# An antibody Fv against a DUF2187 domain-containing protein

The surface this Fv covers on its target, a DUF2187 domain-containing protein, combines hydrophobic side chains on several strands, a glutamate-bearing stretch with accessible backbone, and the C-terminal tail. All structures and binding effects here come from computer modelling rather than measurement.

Target sequence: MLNIEVGKSYICKPIGVTNEVVGYIEHTYTNTAVVLVESYEQCDHFVIDEKQFRVLVKLTDIYAPVEMVS

Starting Fv: VH: QVQLVQSGAEVKKPGSSVKVSCKASGGIFTDYYISWVRQAPGQGLEYLGYINPQVGMTRYNQKFKGRVTITADKSTSTAYMELSSLRSEDTAVYYCARNYVGVFDYKGLDYWGQGTMVTVSS VL: DVVMTQSPLSLPVTLGQPASISCRSSQSLYHEYLGNLLYWFQQRPGQSPRRLIYKASNRASGVPDRFSGSGSGTDFTLKISRVEAEDVGVYYCMQSLQLPPTFGQGTKLEIK

A model of the two together, with the target as the first chain:
């Protein structure tokens, strides 16, 4: 399955956020990861800002690596 | 409307450093990454790196690892690129450019600064 | 790094005639969530680059409809249906799938 690496960025669906984000894996736990949000849909801005751009993501909701946001 | 204005041309000696500024106007500064791209005289384009000003996240072309530092000041809507240990082959026009942070709106570098000529000569 | 190869590198064209520029990547530029991460830029003499096409086939705002992009995976094409004098310059493709983004060598379009 997908090998999730700390320090790499992925498209993922965070807990409590409407749309997918691209974010950097800061830490992993048994079933979740802490993701620093790099790219997001503007309608989610308020929610992400309240979380100080750090969101919790189930490992099963981390979909694909993204190396470059351009 | 949208504008990226860069600092003026620089002449530097080998071994020194240069810091180029890029002031953004139009739109919300933290909605955009700021990228840096250079072009040696008569040559193509080479990507240096970017900053996400909202969180301070940077990523660099590994070719320049240890020599390039990209920063941003949200209060002045200005990004900076500093290149150290300059060599003659670093002579180039340095551009800043921006792209939107939206995940499914990856539209590339939509606005570019006017460029800053950096000449490295002894 | 992903190598981007453009052809031709020099493209003399008669005014009013079509032009076509090829860009080939050393690996697929397709992202299952983001599409084909291939971009075209125009650099007129003495000017900064200007975005023409994003994600292989989408024309940027303000770009004349005589410009079009096509292709997928590793093979991409920029077409100008009828070249005008203002189209003189160097055209670059760029990939953004992998860090660092890399550019083709450029295609210099000239009026002959």

Binder residues are marked HC (heavy chain) or LC (light chain), and unmarked residues belong to the target. Numbering is sequential along each chain and follows no antibody scheme. The starting Fv is the initial running best.

## Along the target's backbone and tail

Q: What do HC Asn99Asp in CDR-H3 and LC Tyr33Phe in CDR-L1 do together?

A: Predicted affinity falls, so the start remains the running best. HC Asn99 hydrogen-bonds to the Val69 backbone and rests against Ser70, whereas aspartate, lacking the amide donor, holds no stable contact. LC Phe33 keeps the tyrosine's contacts with Ile11, Tyr63 and Ala64. The aspartate is thus the likelier cause, though neither mutation is tested alone.

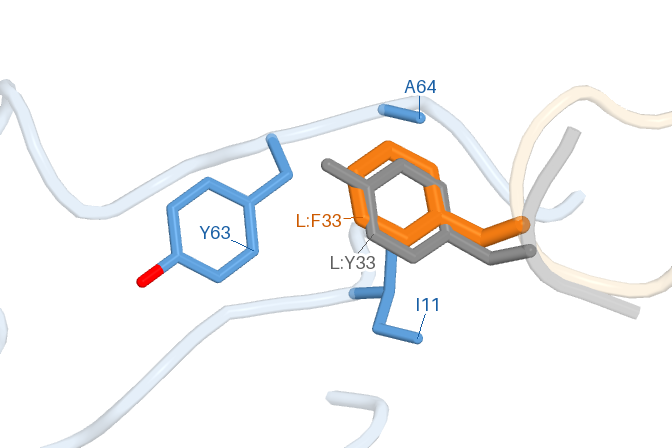
LC Tyr33Phe beside Ile11, Tyr63 and Ala64, with the old side chain gray, the new one orange and target residues blue. The close-ups each come from a single predicted structure, whose polar contacts are dashed; the text counts only contacts that most of the models share.

Q: How does a design with HC Val101Ile in CDR-H3 and LC Leu99Asn in CDR-L3 compare?

A: It scores above the start and becomes the running best. HC Ile101 preserves the backbone hydrogen bonds to Ser39 and Tyr40 and still lies against Tyr40. LC Asn99 retains the backbone bond to Glu67 and adds packing against Glu67 and Met68. Either the larger hydrophobic side chain or the closer fit to the tail could be responsible.

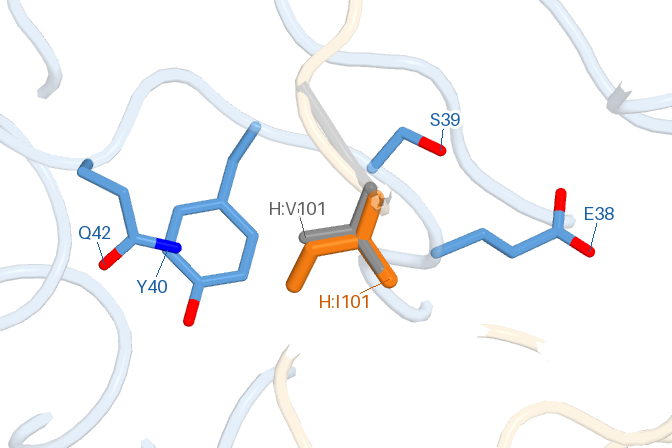
HC Val101Ile with Glu38, Ser39, Tyr40 and Gln42.

Q: What if HC Tyr33Phe in CDR-H1 accompanies the reversal LC Asn99Leu?

A: The pair is predicted to be neutral and is not kept. Without its hydroxyl, HC residue 33 loses hydrogen bonds to Ser39 and the Glu38 backbone, though its ring contacts Glu38 and Val69. LC Leu99 holds Glu67 but releases Met68. A bond gained between the HC Val103 backbone and Ser39 may compensate.

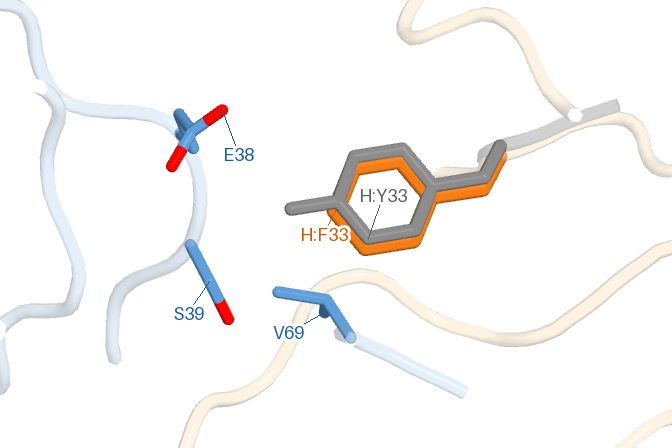
HC Tyr33Phe with Glu38, Ser39 and Val69.

Q: What is the effect of HC Lys107Val in CDR-H3?

A: It is predicted to be strongly deleterious, and lysine stays. The lysine only grazes Ser70, and valine has no lasting target contact. Elsewhere, HC Tyr33, HC Val55 and HC Asn99 lose packing against Val69, Leu36 and Ser70 respectively, while HC Arg59 and HC Tyr106 gain contacts on the tail. Such scattered changes suggest that the lysine supports the loop's shape.

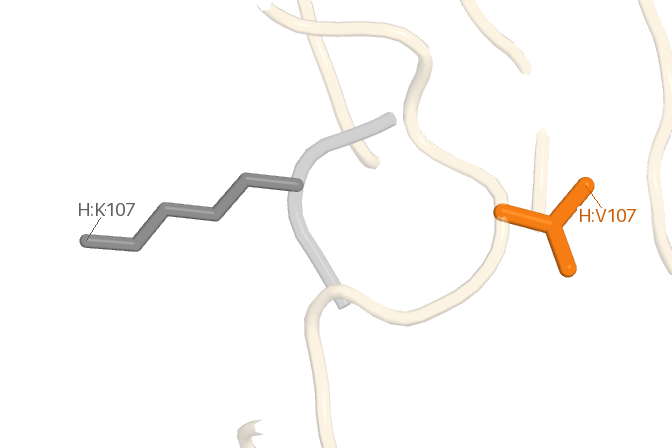
HC Lys107Val, with the old binder superimposed on the new pose and no target residue near enough to draw.

Q: How does the neighboring HC Gly108Ala fare?

A: It is expected to hurt and is dropped. Glycine's faint contact with Ser70 disappears, as does the packing of HC Asn99 against Ser70 and LC Gln98 against Glu67. The loop may need glycine's flexibility or small size to seat the tail.

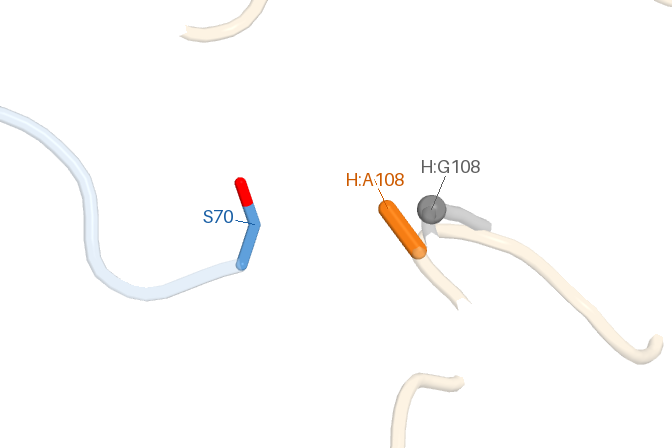
HC Gly108Ala with Ser70.

Q: What follows from HC Asn99Gly?

A: Predicted affinity falls sharply, leaving the running best unchanged. Removing the side chain removes its packing against Ser70, and the contacts of HC Tyr33 with Val69 and LC Gln98 with Glu67 go too. Alongside the aspartate design, this suggests that a neutral amide here helps position the tail.

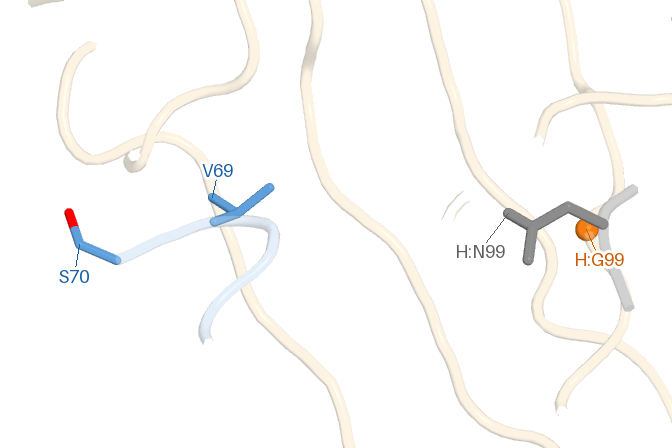
HC Asn99Gly with Val69 and Ser70.

## Packing surfaces of CDR-H2, CDR-L1 and CDR-H1

Q: What does HC Tyr50Phe in CDR-H2 do?

A: It is predicted to destabilize the complex and is set aside. Both rings contact Met68, but HC Tyr33 loses Val69 and HC Ile101 loses its backbone bond to Tyr40. A polar group here may influence how neighbors settle, although no direct hydroxyl contact explains the result.

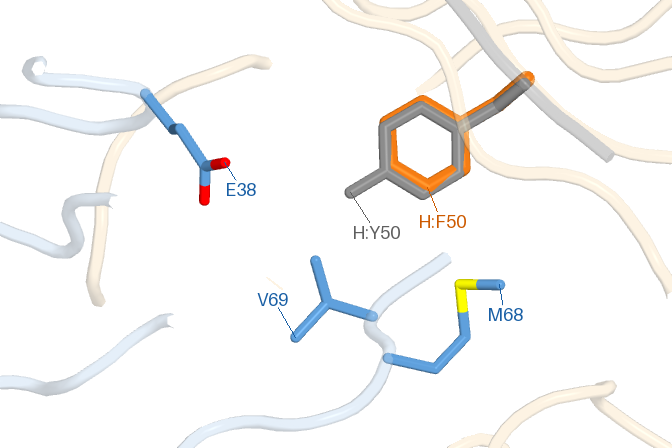
HC Tyr50Phe with Glu38, Met68 and Val69.

Q: How does HC Val55Ile, in the same loop, compare?

A: This mutation is predicted to be beneficial and joins the running best. Valine sits against Leu36 and Phe53, and isoleucine keeps both while also reaching Glu38. Its extra carbon probably fills this largely hydrophobic patch more completely.

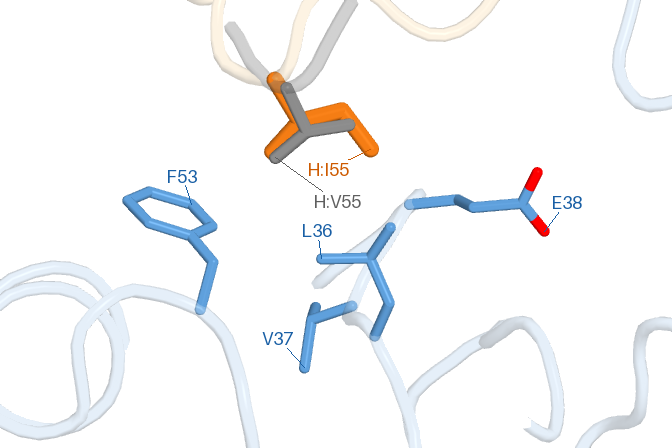
HC Val55Ile with Leu36, Val37, Glu38 and Phe53.

Q: What happens with LC Tyr33Leu?

A: The design scores below the running best, so tyrosine stays. Leucine still meets Ile11 and Ala64 but no longer reaches Tyr63. LC Leu34 also loses Val66, while LC Glu32 gains Ala64. An aromatic ring seems better able to span this patch, since phenylalanine retains all three of tyrosine's partners.

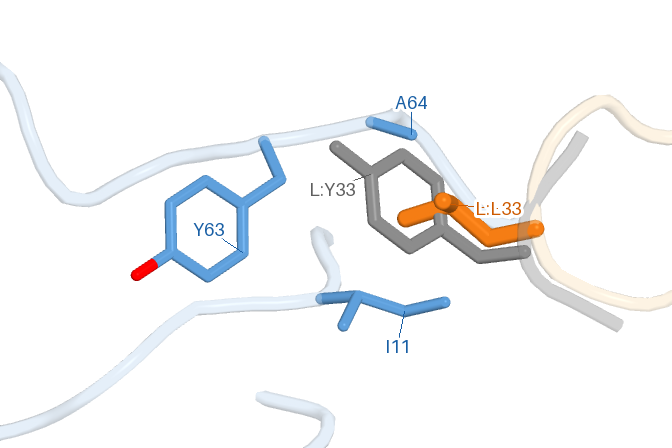
LC Tyr33Leu with Ile11, Tyr63 and Ala64.

Q: With HC Ile55 in place, what do HC Tyr33Phe and LC Asn99Leu do?

A: Predicted affinity is again about level, and the running best stands. HC Phe33 keeps Val69 but gives up the bonds to Glu38 and Ser39, and LC Leu99 loses Met68. The HC Val103 backbone once more picks up Ser39, which may offset those losses.

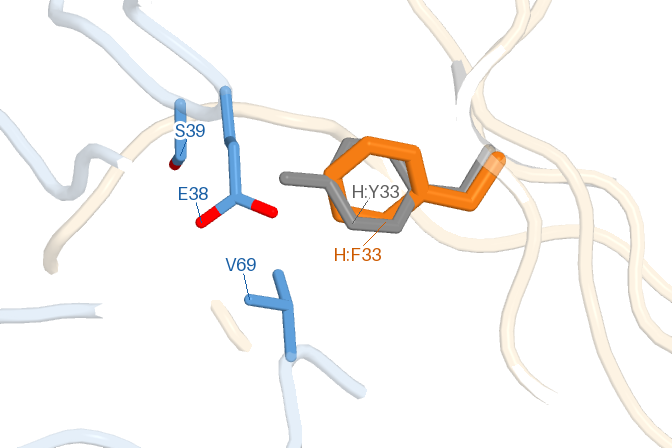
HC Tyr33Phe beside Glu38, Ser39 and Val69.

## The heavy-chain loops around Glu41, Phe53 and Val69

Q: What results from HC Ser35Met in CDR-H1 plus HC Val103Lys in CDR-H3?

A: The pair is expected to hurt badly and is discarded. HC Val103 nestles against Val21, Val22, Ser39 and Tyr40, with a backbone bond to Glu41. Lysine replaces all this with a backbone bond to Tyr40. HC Met35 merely brushes the tail, much as serine does. A long, charged side chain probably suits the valine's site poorly, but methionine's bulk may contribute.

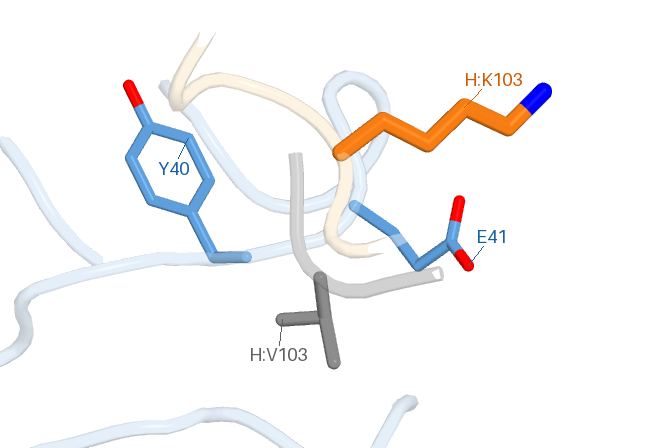
HC Val103Lys with Tyr40 and Glu41, the old binder superimposed on the new pose.

Q: How do HC Gln54Trp in CDR-H2 and HC Gly102Asn in CDR-H3 fare?

A: This design scores far below the running best and is not kept. Tryptophan contacts Phe53 as glutamine does, and asparagine, like glycine, only skims the Tyr40 region. Meanwhile HC Ile55 loses Phe53, and hydrogen bonds from HC Asp31 to Gln42 and HC Tyr33 to Ser39 disappear. Tryptophan may crowd its neighbor, or asparagine may strain its loop, and the pairing cannot separate them.

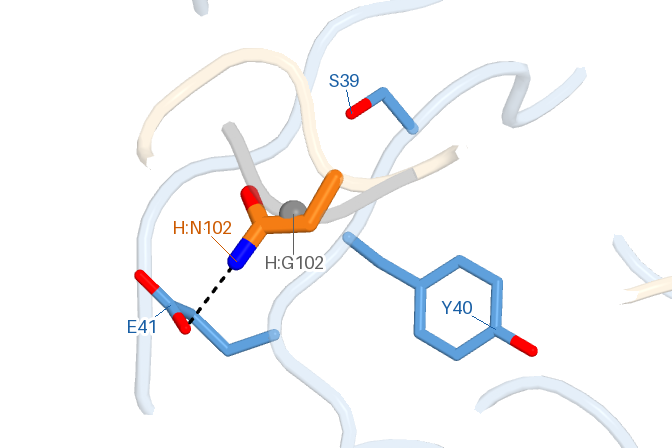
HC Gly102Asn with Ser39, Tyr40 and Glu41.

Q: What about HC Asp31Thr in CDR-H1 with HC Val103Asn?

A: Together they are predicted to be deleterious, so neither is retained. Threonine loses aspartate's hydrogen bond to Gln42. Asparagine gives up valine's packing and backbone bond, while HC Phe104 takes up contact with Val21 and Val22. Both replacements of HC Val103 fit a preference for a nonpolar side chain, though each comes with another mutation.

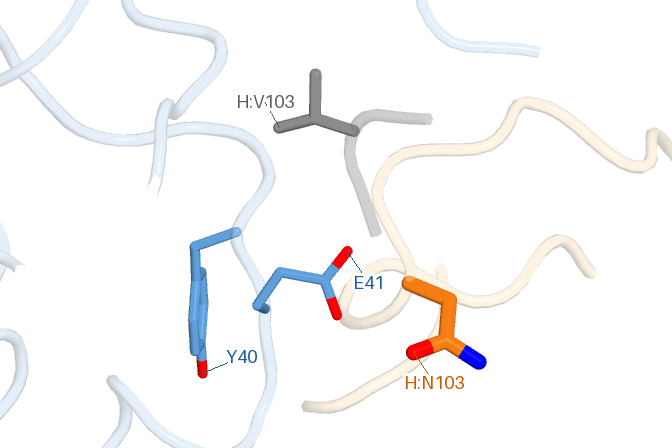
HC Val103Asn with Tyr40 and Glu41, the old binder overlaid on the new pose.

Q: What is the effect of HC Ile55His?

A: Predicted affinity drops, and isoleucine stays. Histidine keeps Leu36 and hydrogen-bonds to the Val37 backbone, but loses Glu38 and Phe53. The bonds from HC Asn52 to Glu38 and HC Val103 to Glu41 also vanish. The new polar contact apparently cannot replace the aliphatic fit.

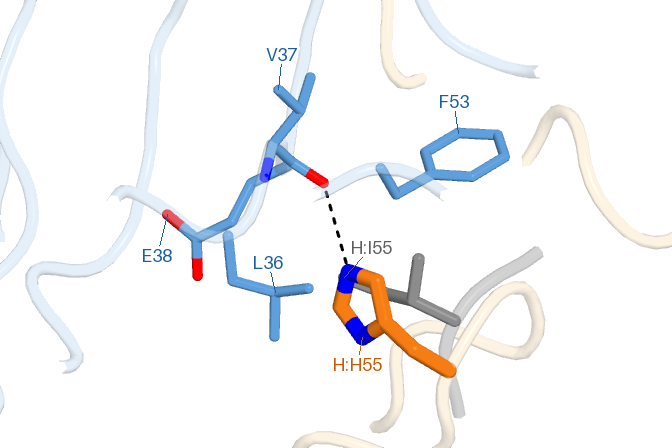
HC Ile55His with Leu36, Val37, Glu38 and Phe53.

Q: What does HC Tyr106Asn in CDR-H3 do?

A: It is predicted to stabilize the complex and enters the running best. Tyrosine leans on Val69, whereas asparagine hydrogen-bonds to that residue's backbone. The tail's available main-chain groups may be better served by a small amide than by a bulky ring.

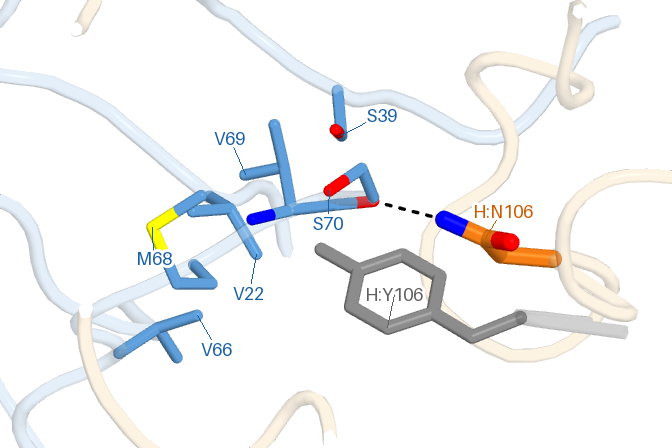
HC Tyr106Asn with Val22, Ser39, Val66, Met68, Val69 and Ser70.

Q: How do HC Tyr50Asn and HC Gly102Ser perform together?

A: Predicted affinity rises, and both are carried forward. HC Ser102 forms a hydrogen bond to Glu41 that glycine lacks. HC Asn50 gives up the ring's packing against Met68 and Val69, but HC Arg59 now reaches Met68 and the Glu67 backbone, and framework HC Tyr47 meets Ser70. HC Val103 loses Tyr40 and LC Leu34 loses Val66. The benefit could reflect the serine's bond, room for the tail to resettle, or both.

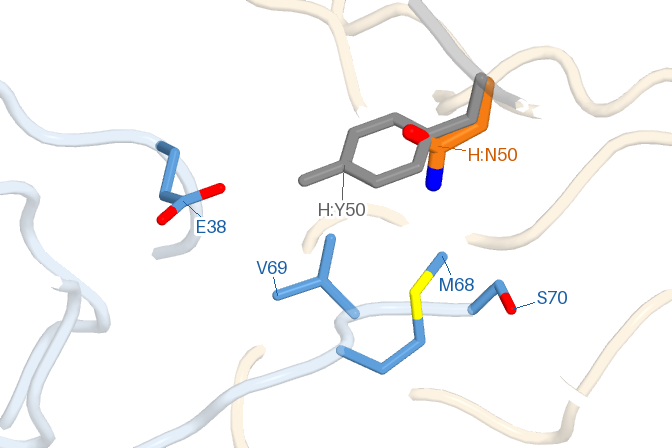
HC Tyr50Asn with Glu38, Met68, Val69 and Ser70.

## The whole interface

The overall best design carries HC Tyr50Asn, HC Val55Ile, HC Val101Ile, HC Gly102Ser, HC Tyr106Asn and LC Leu99Asn. Its predicted affinity is far above that of the start, and its interface is modelled with confidence.

Final Fv: VH: QVQLVQSGAEVKKPGSSVKVSCKASGGIFTDYYISWVRQAPGQGLEYLGNINPQIGMTRYNQKFKGRVTITADKSTSTAYMELSSLRSEDTAVYYCARNYISVFDNKGLDYWGQGTMVTVSS VL: DVVMTQSPLSLPVTLGQPASISCRSSQSLYHEYLGNLLYWFQQRPGQSPRRLIYKASNRASGVPDRFSGSGSGTDFTLKISRVEAEDVGVYYCMQSLQNPPTFGQGTKLEIK

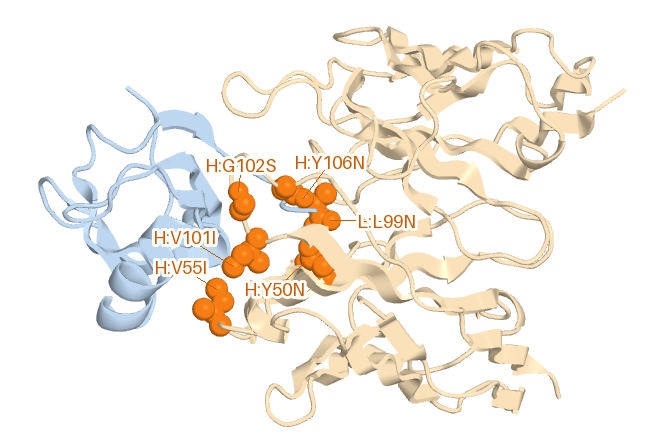
The final complex, with the target pale blue, the binder pale orange and side chains that differ from the start as orange spheres.

On the target's hydrophobic patches, the predictions favor closely fitting side chains: isoleucine at HC 55 against Leu36 and Phe53, an aromatic ring at LC 33 across Ile11, Tyr63 and Ala64, and probably valine at HC 103 against Val21 and Val22.

From Glu38 to Glu41, the favored design uses the backbones of HC Ile101 and HC Val103, a small hydroxyl side chain at HC 102, and a salt bridge from HC Arg59, a position never varied. Along the tail, the predictions favor asparagines at HC 99 and HC 106, each able to bond to the Val69 backbone, though only HC Asn99 does so in the final model. The mutations kept at HC 50, HC 101, HC 102 and LC 99 are supported only in pairs.

The predictions argue against histidine at HC 55, phenylalanine at HC 50, leucine at LC 33, losing the amide at HC 99 and, less certainly, polar or charged residues at HC 103. They also favor preserving HC Lys107 and HC Gly108, which hardly meet the target but appear to shape the loop that does.